The binder covers a patch of shikimate kinase, from the Terrabacteria group, where a helix presents tryptophan and isoleucine side chains bordered by arginines and glutamates. Beside it, a loop near the target's N terminus offers histidine, methionine and accessible backbone. The binder is a 63-residue minibinder with three helices.

Target sequence: MRSALAAGNHIMLPEIRSDRRPNLVLIGFMGTGKSTIGRLCARRLDMEFRDSDALIEQRTNLSIPQIFAEKGEPWFRRIERIIIEELASHQGLVIATGGGVPLDPTNVERLRASGLLVLLRAQPDVILERVGPVHKRPLLAQGTDPKERIRTLLAEREAAYRKAAHCVVDTSHCSPEESAEKVVLLYKVTQGG

Starting binder sequence: MKFSAALFKLLQVAFREFFPGRPSLESVSEEEYREGVEVLRQLFGLSEEEAREAIEIFLRARQ

Modelled complex:
């Protein structure tokens, strides 16, 4: 197995050449459990886990709220596309993506070429409960009614999410473990077996 | 080539995000150039010289 990095001080995710399995990509709104369920899926499949938002924060040394405040959303989306390209260039990953990732057709094209996209859904009140401190969520920190903001954003995004996804799992009434079991089953069935 | 094939491809993607269209060294503002250099340094751990070289290679290739 060769290192993904050439000589020098460059940083990139290591290439996983011994793992030929397609990626498992979790998409969906914030608070649907993508990272938690993604980590559980990765353990069950013996695959590596990556979170696109976490990688952005790691590479930029800024939190997502700081990026929005200091650089703006358009800048964040450019960085996001670069990070998605890097993730999609690998095989054998479980990838949790930020909620805005599927809104860009370029991201969807790259991710679908790399593997299976599973949309995780949840009801708005379940999402509100799971997201925790709203001030840490730039898209929810606007206005005075976070639940209504969630409903509005979900309604705006539903068509793009449905178009991007191969499969859908509703997590509203499932434990993270139950949701992961459903996702892993879908992944294995799509591999013909 | 100074960069691996995998890194070079990602640098190209990053370049296109920050220098859309058909830019040239003459048409790119100093602020745009500096931002591109900093982005490449942050995302890929390049030195300033490596980031400048990559951007200039891509600018010449698009002419």
């Amino acid at each position: 197995m060769r290192s993904a990095l050439a000589a020098g001080n460059h940083i990139m995710l290591p290439e996983i050449r011994s793992d030929r399995r397609p990626n498992l990509v979790l998409i969906g709104f914030m608070g649907t459990g993508k990272s938690t369920i993604g980590r559980l899926c990765a353990r069950r499949l013996d695959m590596e886990f990556r979170d696109s938002d976490a990688l952005i924060e790691q590479r930029t040394n800024l939190s997502i709220p700081q990026i929005f405040a200091e650089k703006g959303e358009p800048w964040f989306r450019r960085i996001e596309r670069i990070i998605i390209e890097e993730l999609a260039s690998h095989q054998g990953l479980v990838i949790a993506t930020g909620g805005g990732v599927p809104l860009d057709p370029t991201n969807v094209e790259r991710l679908r070429a790399s593997g299976l996209l599973v949309l995780l859904r949840a009801q708005p009140d379940v999402i509100l409960e799971r997201v925790g401190p709203v001030h840490k969520r730039p898209l929810l920190a606007q206005g005075t009614d976070p639940k209504e903001r969630i409903r509005t954003l979900l309604a705006e995004r539903e068509a793009a999410y449905r178009k991007a996804a191969h499969c859908v799992v509703d997590t509203s009434h499932c434990s993270p473990e139950e949701s992961a079991e459903k996702v892993v089953l879908l992944y294995k069935v799509t591999q013909g077996g | 080539m100074k960069f691996s094939a995998a890194l070079f491809k990602l640098l190209q993607v990053a370049f296109r995000e920050f220098f859309p269209g058909r830019p040239s060294l003459e048409s790119v503002s100093e602020e745009e150039y500096r931002e591109g250099v900093e982005v490449l340094r942050q995302l890929f751990g390049l030195s300033e010289e490596e980031a400048r070289e990559a951007i200039e290679i891509f600018l010449r290739a698009r002419q």

All structures and binding outcomes here are computational estimates, and none has been measured. Each candidate is made from the incumbent, the best design so far, and its substitutions carry forward only if it replaces that design.

The first candidate has leucine in place of Phe3, arginine in place of Lys9 and lysine in place of Glu50. Phe3 has no steady contact, while Lys9 grazes target Glu85 and Glu50 grazes target His10. The modelled interaction gets weaker. Arg9 forms a salt bridge with target Glu85 but sits near the like charge of target Arg110. The pose shifts, separating binder Leu10 from target Met12 and binder Val39 from target Trp75, and this lost packing may outweigh the new bridge.

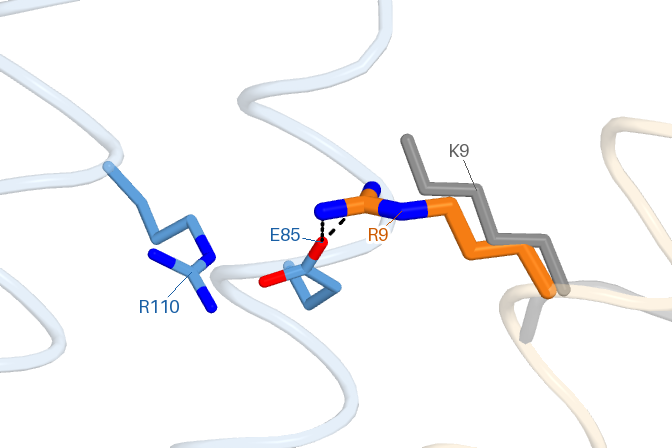
Arginine (orange) in place of binder Lys9 (gray), with target Glu85 and Arg110 in blue. Each close-up shows one of several predicted models, with close polar atoms joined by dashes; a bond that most other predictions lack is treated as absent in the text.

The next candidate has serine in place of Met1 and, again, arginine in place of Lys9. Met1 has no lasting target contact, and Lys9, on helix 1, brushes target Glu85. The pair is predicted to boost binding, and this becomes the incumbent. Neither new side chain touches the target steadily, so their contacts do not explain the gain.

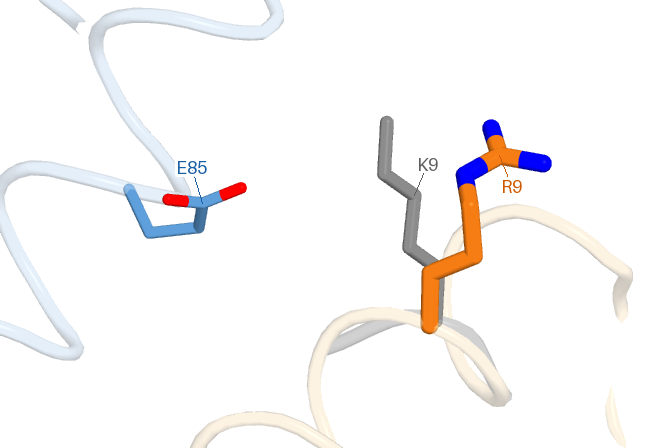
Arginine in place of binder Lys9, with target Glu85.

Serine in place of Leu46 alters the loop between binder helices 2 and 3, where the leucine rests against target His10. Predicted binding falls sharply, and the binder can no longer be placed with confidence. The loss belongs to this substitution alone: a small polar side chain probably cannot supply the nonpolar bulk that supports the loop and its approach to the target.

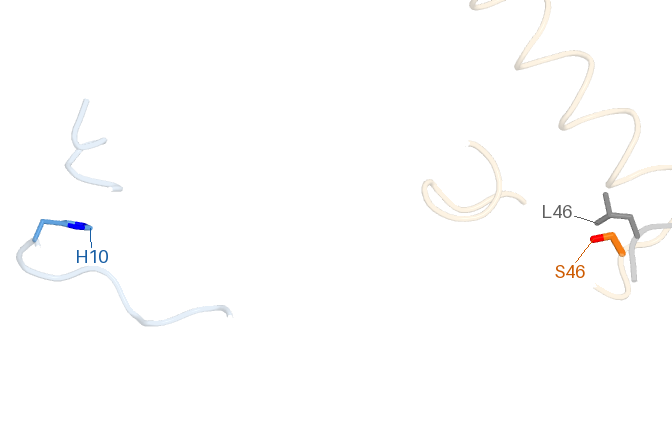
Serine in place of binder Leu46, with target His10.

Another candidate combines tyrosine in place of Leu43, glycine in place of Phe44 and lysine in place of Glu50. At the end of helix 2, Leu43 lies against target Ile79 and Ile82 and has a backbone hydrogen bond to target Arg59. Phe44 meets target Ile82 and bonds backbone to backbone with target Ile11, while Glu50 hydrogen-bonds to target His10 in this incumbent. The modelled interaction gets much weaker, with no reliable pose. Tyrosine may crowd the isoleucines, and glycine removes a ring and loosens the backbone, but the effects cannot be separated.

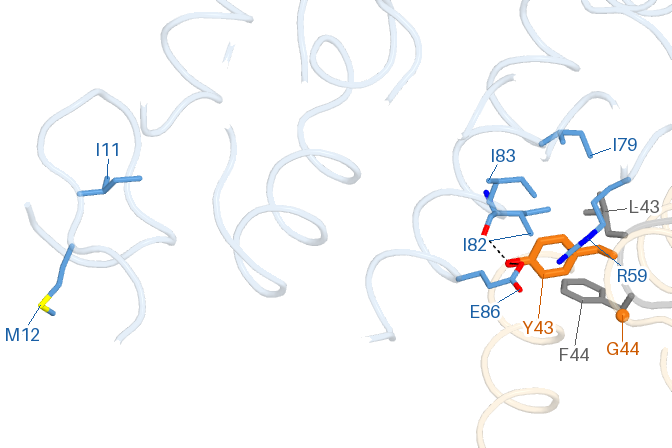
Tyrosine and glycine in place of binder Leu43 and Phe44, with target residues including Ile11, Arg59, Ile79 and Ile82.

Alanine in place of Phe3 comes with asparagine in place of Leu43. The incumbent's Phe3 leans on target His10, and Leu43 covers target Ile79 and Ile82 beside its bond to target Arg59. Together they are predicted to diminish binding greatly. No dependable arrangement emerges, plausibly because both substitutions strip nonpolar surface from the interface.

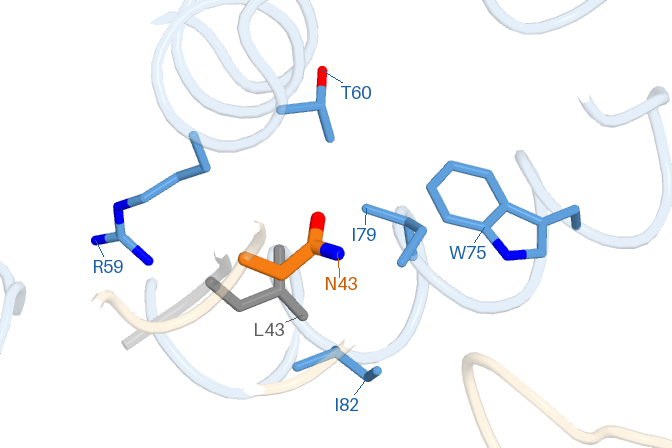
Asparagine in place of binder Leu43, laid onto the incumbent's pose, with target Arg59, Trp75, Ile79 and Ile82.

Next come leucine in place of Phe3, proline in place of Glu35 and arginine in place of Val39. Phe3 contacts target His10; on helix 2, Glu35 hydrogen-bonds to target Trp75 and Val39 sits against the same ring. Computed binding is far weaker, and the pose is uncertain. Proline could disrupt the helix and arginine puts charge at a nonpolar contact, though neither is tested alone.

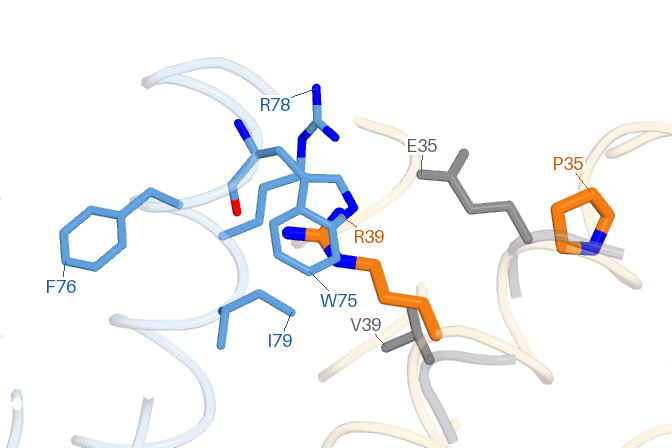
Arginine and proline in place of binder Val39 and Glu35, laid onto the incumbent's pose, with target Trp75, Phe76, Arg78 and Ile79.

Histidine in place of Leu10 changes a helix 1 residue that lies against target Met12, Glu85 and Glu86. The modelled interaction gets stronger, and the substitution is kept. Binder His10 retains the packing with target Met12 and Glu86 and hydrogen-bonds to target Glu85, although binder Val13 slips off target Ile82. A ring that can both pack and donate a hydrogen bond seems to suit this acidic border better than leucine does.

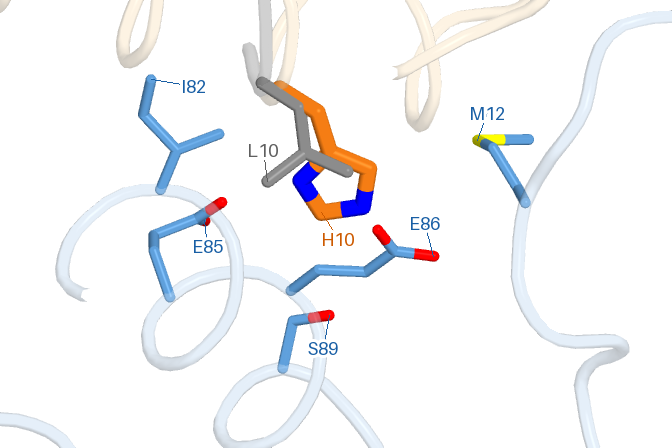
Histidine in place of binder Leu10, with target Met12, Ile82, Glu85, Glu86 and Ser89.

The following candidate has valine in place of Phe15, aspartate in place of Glu35 and alanine in place of Gln42. Phe15 has no steady target partner, Glu35 bonds to target Trp75, and Gln42 skims target Arg59, Thr60 and Trp75. The set is predicted to diminish binding. Asp35 only brushes target Lys71 and Trp75, Ala42 grazes target Arg59 and Thr60, and binder Phe18 loses target Ile79 and Ile82. New salt bridges, from binder Glu17 to target Arg110 and binder Glu38 to target Lys71, do not compensate. Aspartate may be too short for the hydrogen bond, and Val15, still clear of the target, may change how helix 1 sits.

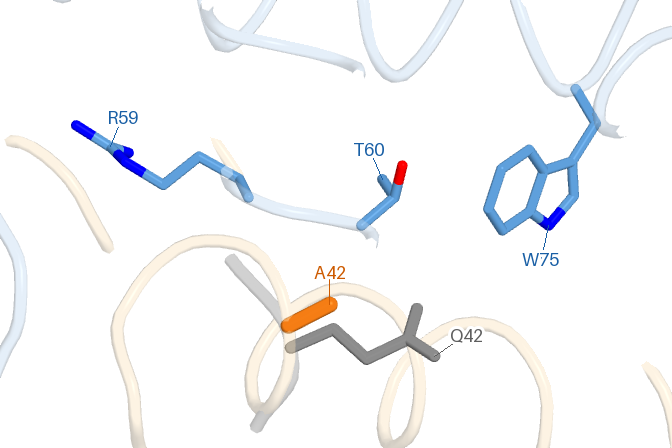
Alanine in place of binder Gln42, with target Arg59, Thr60 and Trp75.

Alanine in place of Gln42 returns, now with lysine in place of Gln12 and glutamate in place of Arg16. Of the old residues only Gln42 reaches the target, lightly, at Arg59, Thr60 and Trp75. Predicted binding improves, and all three substitutions carry forward. Ala42 just reaches target Arg59, Lys12 and Glu16 make no steady contact, and binder Val13 regains target Ile82. The benefit may be indirect. Alanine is evidently tolerated here, which points to its earlier partners as the likelier cause of the previous loss.

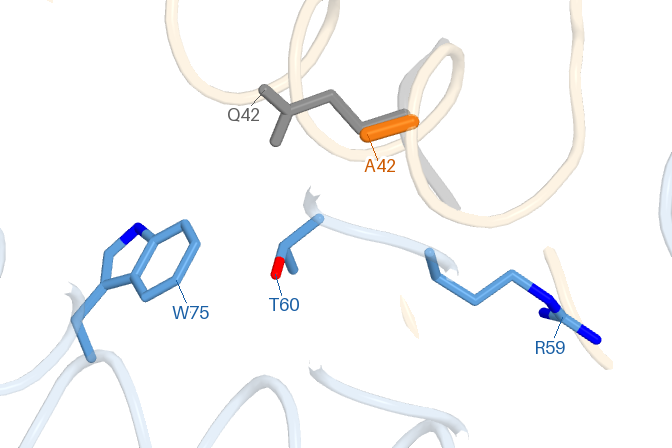
Alanine in place of binder Gln42, shown beside target Arg59, Thr60 and Trp75.

Arginine in place of Lys2 is joined by lysine in place of Arg22 and glutamate in place of Ile57. Lys2 grazes target His10; Arg22, in a loop, and Ile57, on helix 3, have no regular target contact. The modelled interaction strengthens, making this the incumbent. None of the new residues holds on to the target, and binder Leu46 eases away from target His10, so the contacts leave the improvement unexplained.

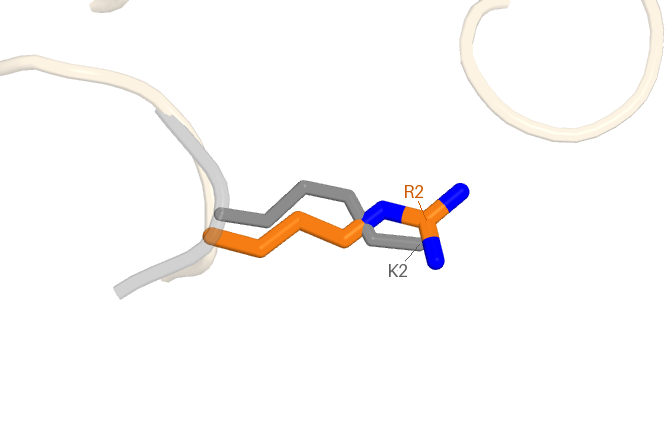
Arginine in place of binder Lys2, with no target residue near enough to draw.

A further candidate carries phenylalanine in place of Val13, tyrosine in place of Arg41 and lysine in place of Glu50. Val13 fits against target Ile82 and Glu85, Arg41 has no steady contact, and Glu50 both rests on and hydrogen-bonds to target His10. Binding is predicted to drop steeply. Phe13 extends its reach to target Arg81 and Arg110, Tyr41 brushes target His10, and Lys50 lets go. The pose shifts: binder Phe44 gains target Met12, but binder Ala6 loses it, and binder Phe3 and Leu7 leave target His10. The larger ring may lever helix 1 off the target loop, and the charge reversal may add to that.

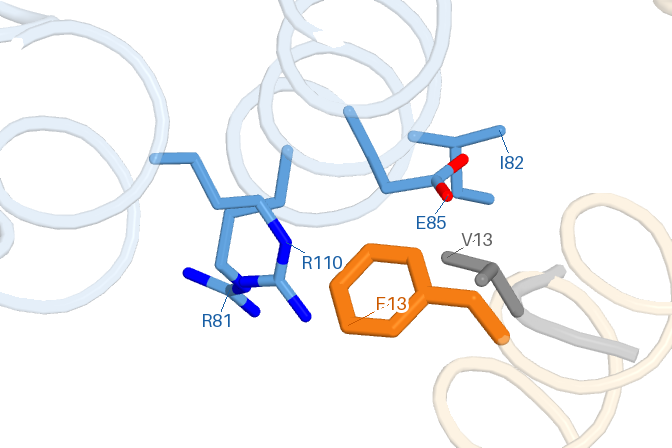
Phenylalanine in place of binder Val13, with target Arg81, Ile82, Glu85 and Arg110.

Methionine in place of Phe44 changes the residue that touches target Ile82 and pairs with the backbone of target Ile11. On its own, it makes the modelled interaction far weaker. Met44 only grazes target Ile11, Met12 and Ile82, the backbone hydrogen bond is gone, and binder Phe3 and Ala6 lose target His10 and Met12 respectively. The rigid ring probably positions the backbone for that bond in a way a flexible nonpolar chain cannot.

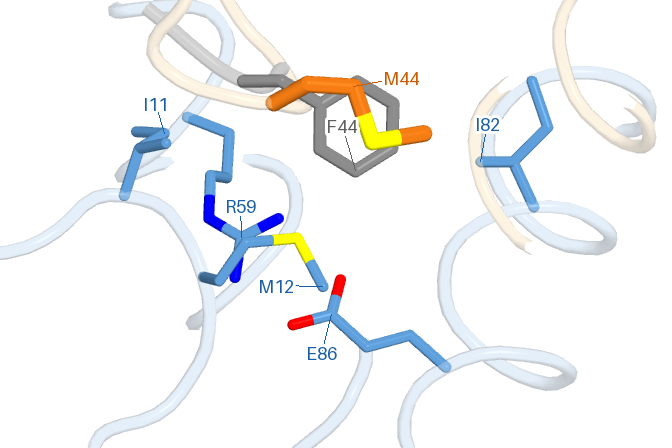
Methionine in place of binder Phe44, with target Ile11, Met12, Arg59, Ile82 and Glu86.

Phenylalanine in place of Leu46 is paired with threonine in place of Ser47. Leu46 now touches target His10 only lightly, and Ser47 has no steady contact. The pair is predicted to diminish binding severely. Phe46 reaches target Ala7, Thr47 stays clear, binder Glu35 forms a salt bridge with target Arg78, and binder Phe44 meets target Met12. However, Phe44 loses its backbone bond to target Ile11, and binder Phe3 and Ala6 come off the target loop. Taken with the serine result, this suggests that leucine matters mainly for shaping the binder's own loop.

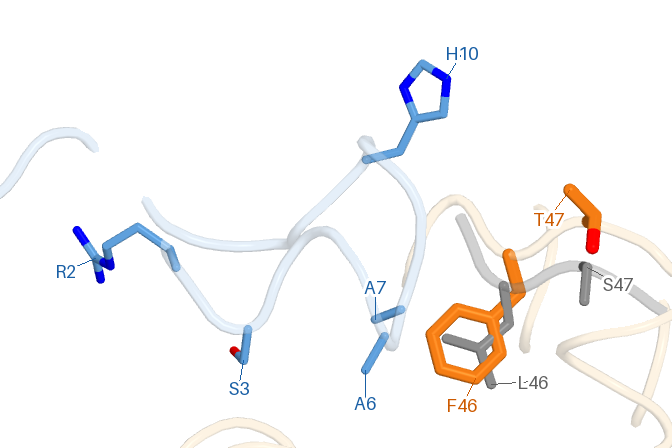
Phenylalanine and threonine in place of binder Leu46 and Ser47, with target Arg2, Ser3, Ala6, Ala7 and His10.

Alanine in place of Val13 accompanies aspartate in place of Arg41. Val13 contacts target Ile82 and Glu85, whereas Arg41 has no settled target partner. Computed binding weakens greatly. Ala13 keeps target Glu85 but misses Ile82, and Asp41 makes a salt bridge with the target's Arg2. Lost nonpolar packing is a possible cause, but an earlier candidate improved while losing that same contact, so the aspartate may share the responsibility.

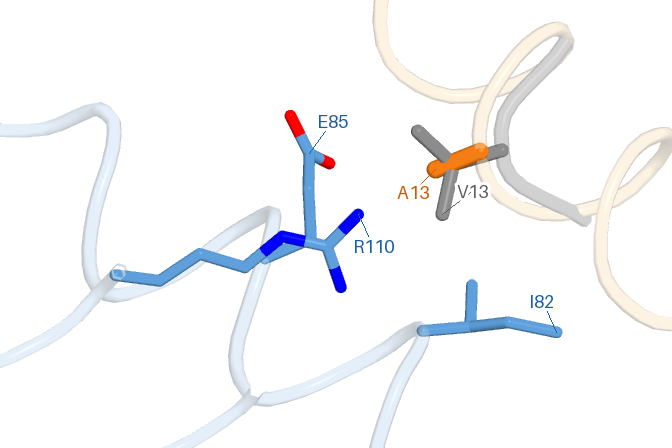
Alanine in place of binder Val13, with target Ile82, Glu85 and Arg110.

Histidine in place of Phe3, aspartate in place of Leu46 and serine in place of Glu50 all alter neighbours of target His10, which Phe3 rests on, Leu46 brushes and Glu50 hydrogen-bonds to. The modelled interaction becomes much weaker, leaving no trustworthy pose. Smaller or more polar side chains probably dismantle the enclosure around that histidine, though their individual shares are unknown.

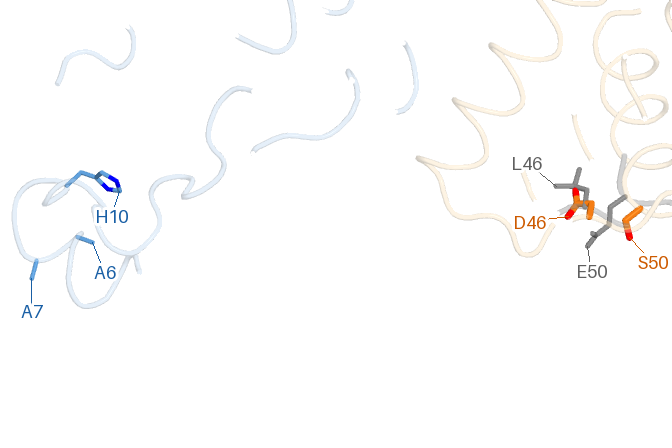
Serine and aspartate in place of binder Glu50 and Leu46, with target Ala6, Ala7 and His10.

Another combination has lysine in place of Val13, glutamine in place of Glu17 and asparagine in place of Glu50. Val13 meets target Ile82 and Glu85, and Glu50 bonds to target His10. Glu17 lies along target Arg78, Arg81 and Ile82, forming a salt bridge with Arg81. A large loss of binding is predicted, and the binder's placement is unresolved. Glutamine cannot keep the salt bridge and lysine brings positive charge toward the target's arginines, so electrostatics may contribute.

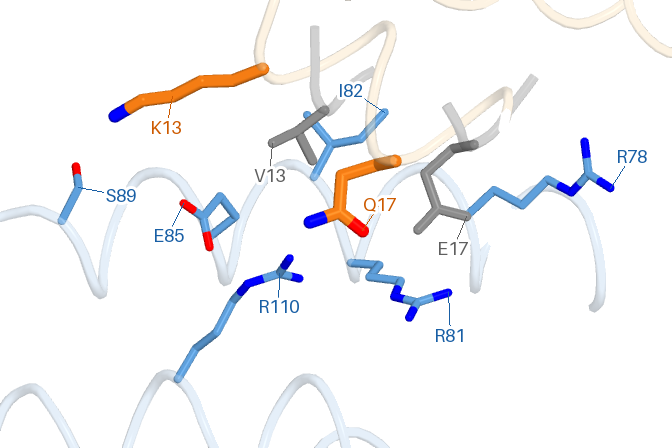
Glutamine and lysine in place of binder Glu17 and Val13, with target residues including Arg78, Arg81, Ile82, Glu85 and Arg110.

Asparagine in place of binder His10 comes with methionine in place of Arg41 and arginine in place of Glu56. The histidine lies against target Met12 and Glu86 and bonds to target Glu85; the other two have no steady contact. The modelled interaction gets far weaker. Asn10 keeps only target Glu86, and Met41 and Arg56 stay off the target. The pose shifts, drawing binder Phe3 and Leu7 away from target His10 and binder Ala6 from target Met12. Asparagine is polar but perhaps too small to span this site as histidine does, although it is not tested alone.

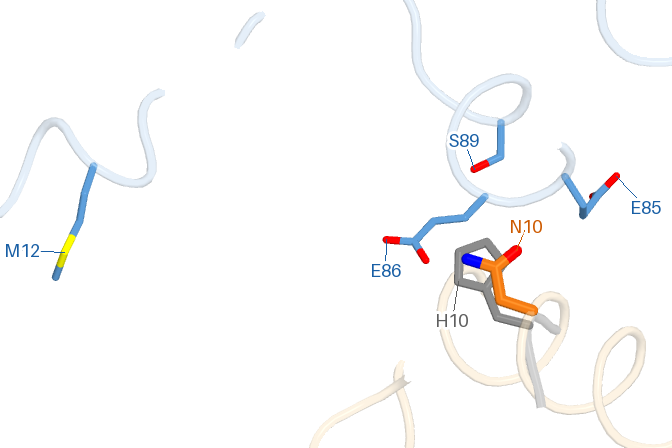
Asparagine in place of binder His10, with target Met12, Glu85, Glu86 and Ser89.

The best design overall has serine in place of Met1, arginine in place of Lys2 and of Lys9, histidine in place of Leu10, lysine in place of Gln12 and of Arg22, glutamate in place of Arg16 and of Ile57, and alanine in place of Gln42. Its predicted binding is far stronger than the starting design's, and its interface is modelled with confidence.

Final binder sequence: SRFSAALFRHLKVAFEEFFPGKPSLESVSEEEYREGVEVLRALFGLSEEEAREAIEEFLRARQ

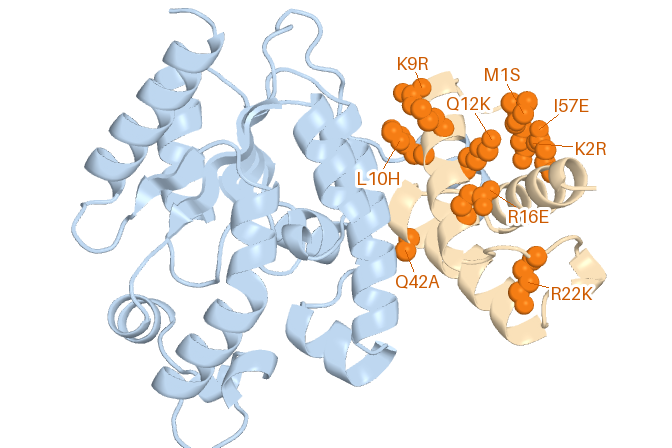
The whole final complex, with the target pale blue, the binder pale orange and side chains that differ from the start as orange spheres.

The predictions favor a binder that holds the target's helix and N-terminal loop together. Over target Trp75, Ile79 and Ile82, they favor closely fitting nonpolar side chains, supplied by binder Val13, Ala14, Phe18, Val39 and Leu43. Around that patch, they favor binder Glu17 for target Arg81, binder Glu35 for target Trp75, and binder His10 for target Met12, Glu85 and Glu86. At the loop, binder Phe44 supplies the backbone bond to target Ile11, apparently supported by binder Leu46, while binder Phe3, Ala6, Leu7 and Glu50 enclose target His10 and Met12.

The evidence is most direct for histidine at binder position 10, phenylalanine at 44 and leucine at 46, each tested by a single substitution. Combined substitutions argue more tentatively against resizing Val13, replacing Leu43, neutralizing Glu17, shortening Glu35 or giving up Glu50. Positions away from the interface leave some room for change, but the predictions do not favor new salt bridges gained at the cost of nonpolar packing or of the hold on the target's loop.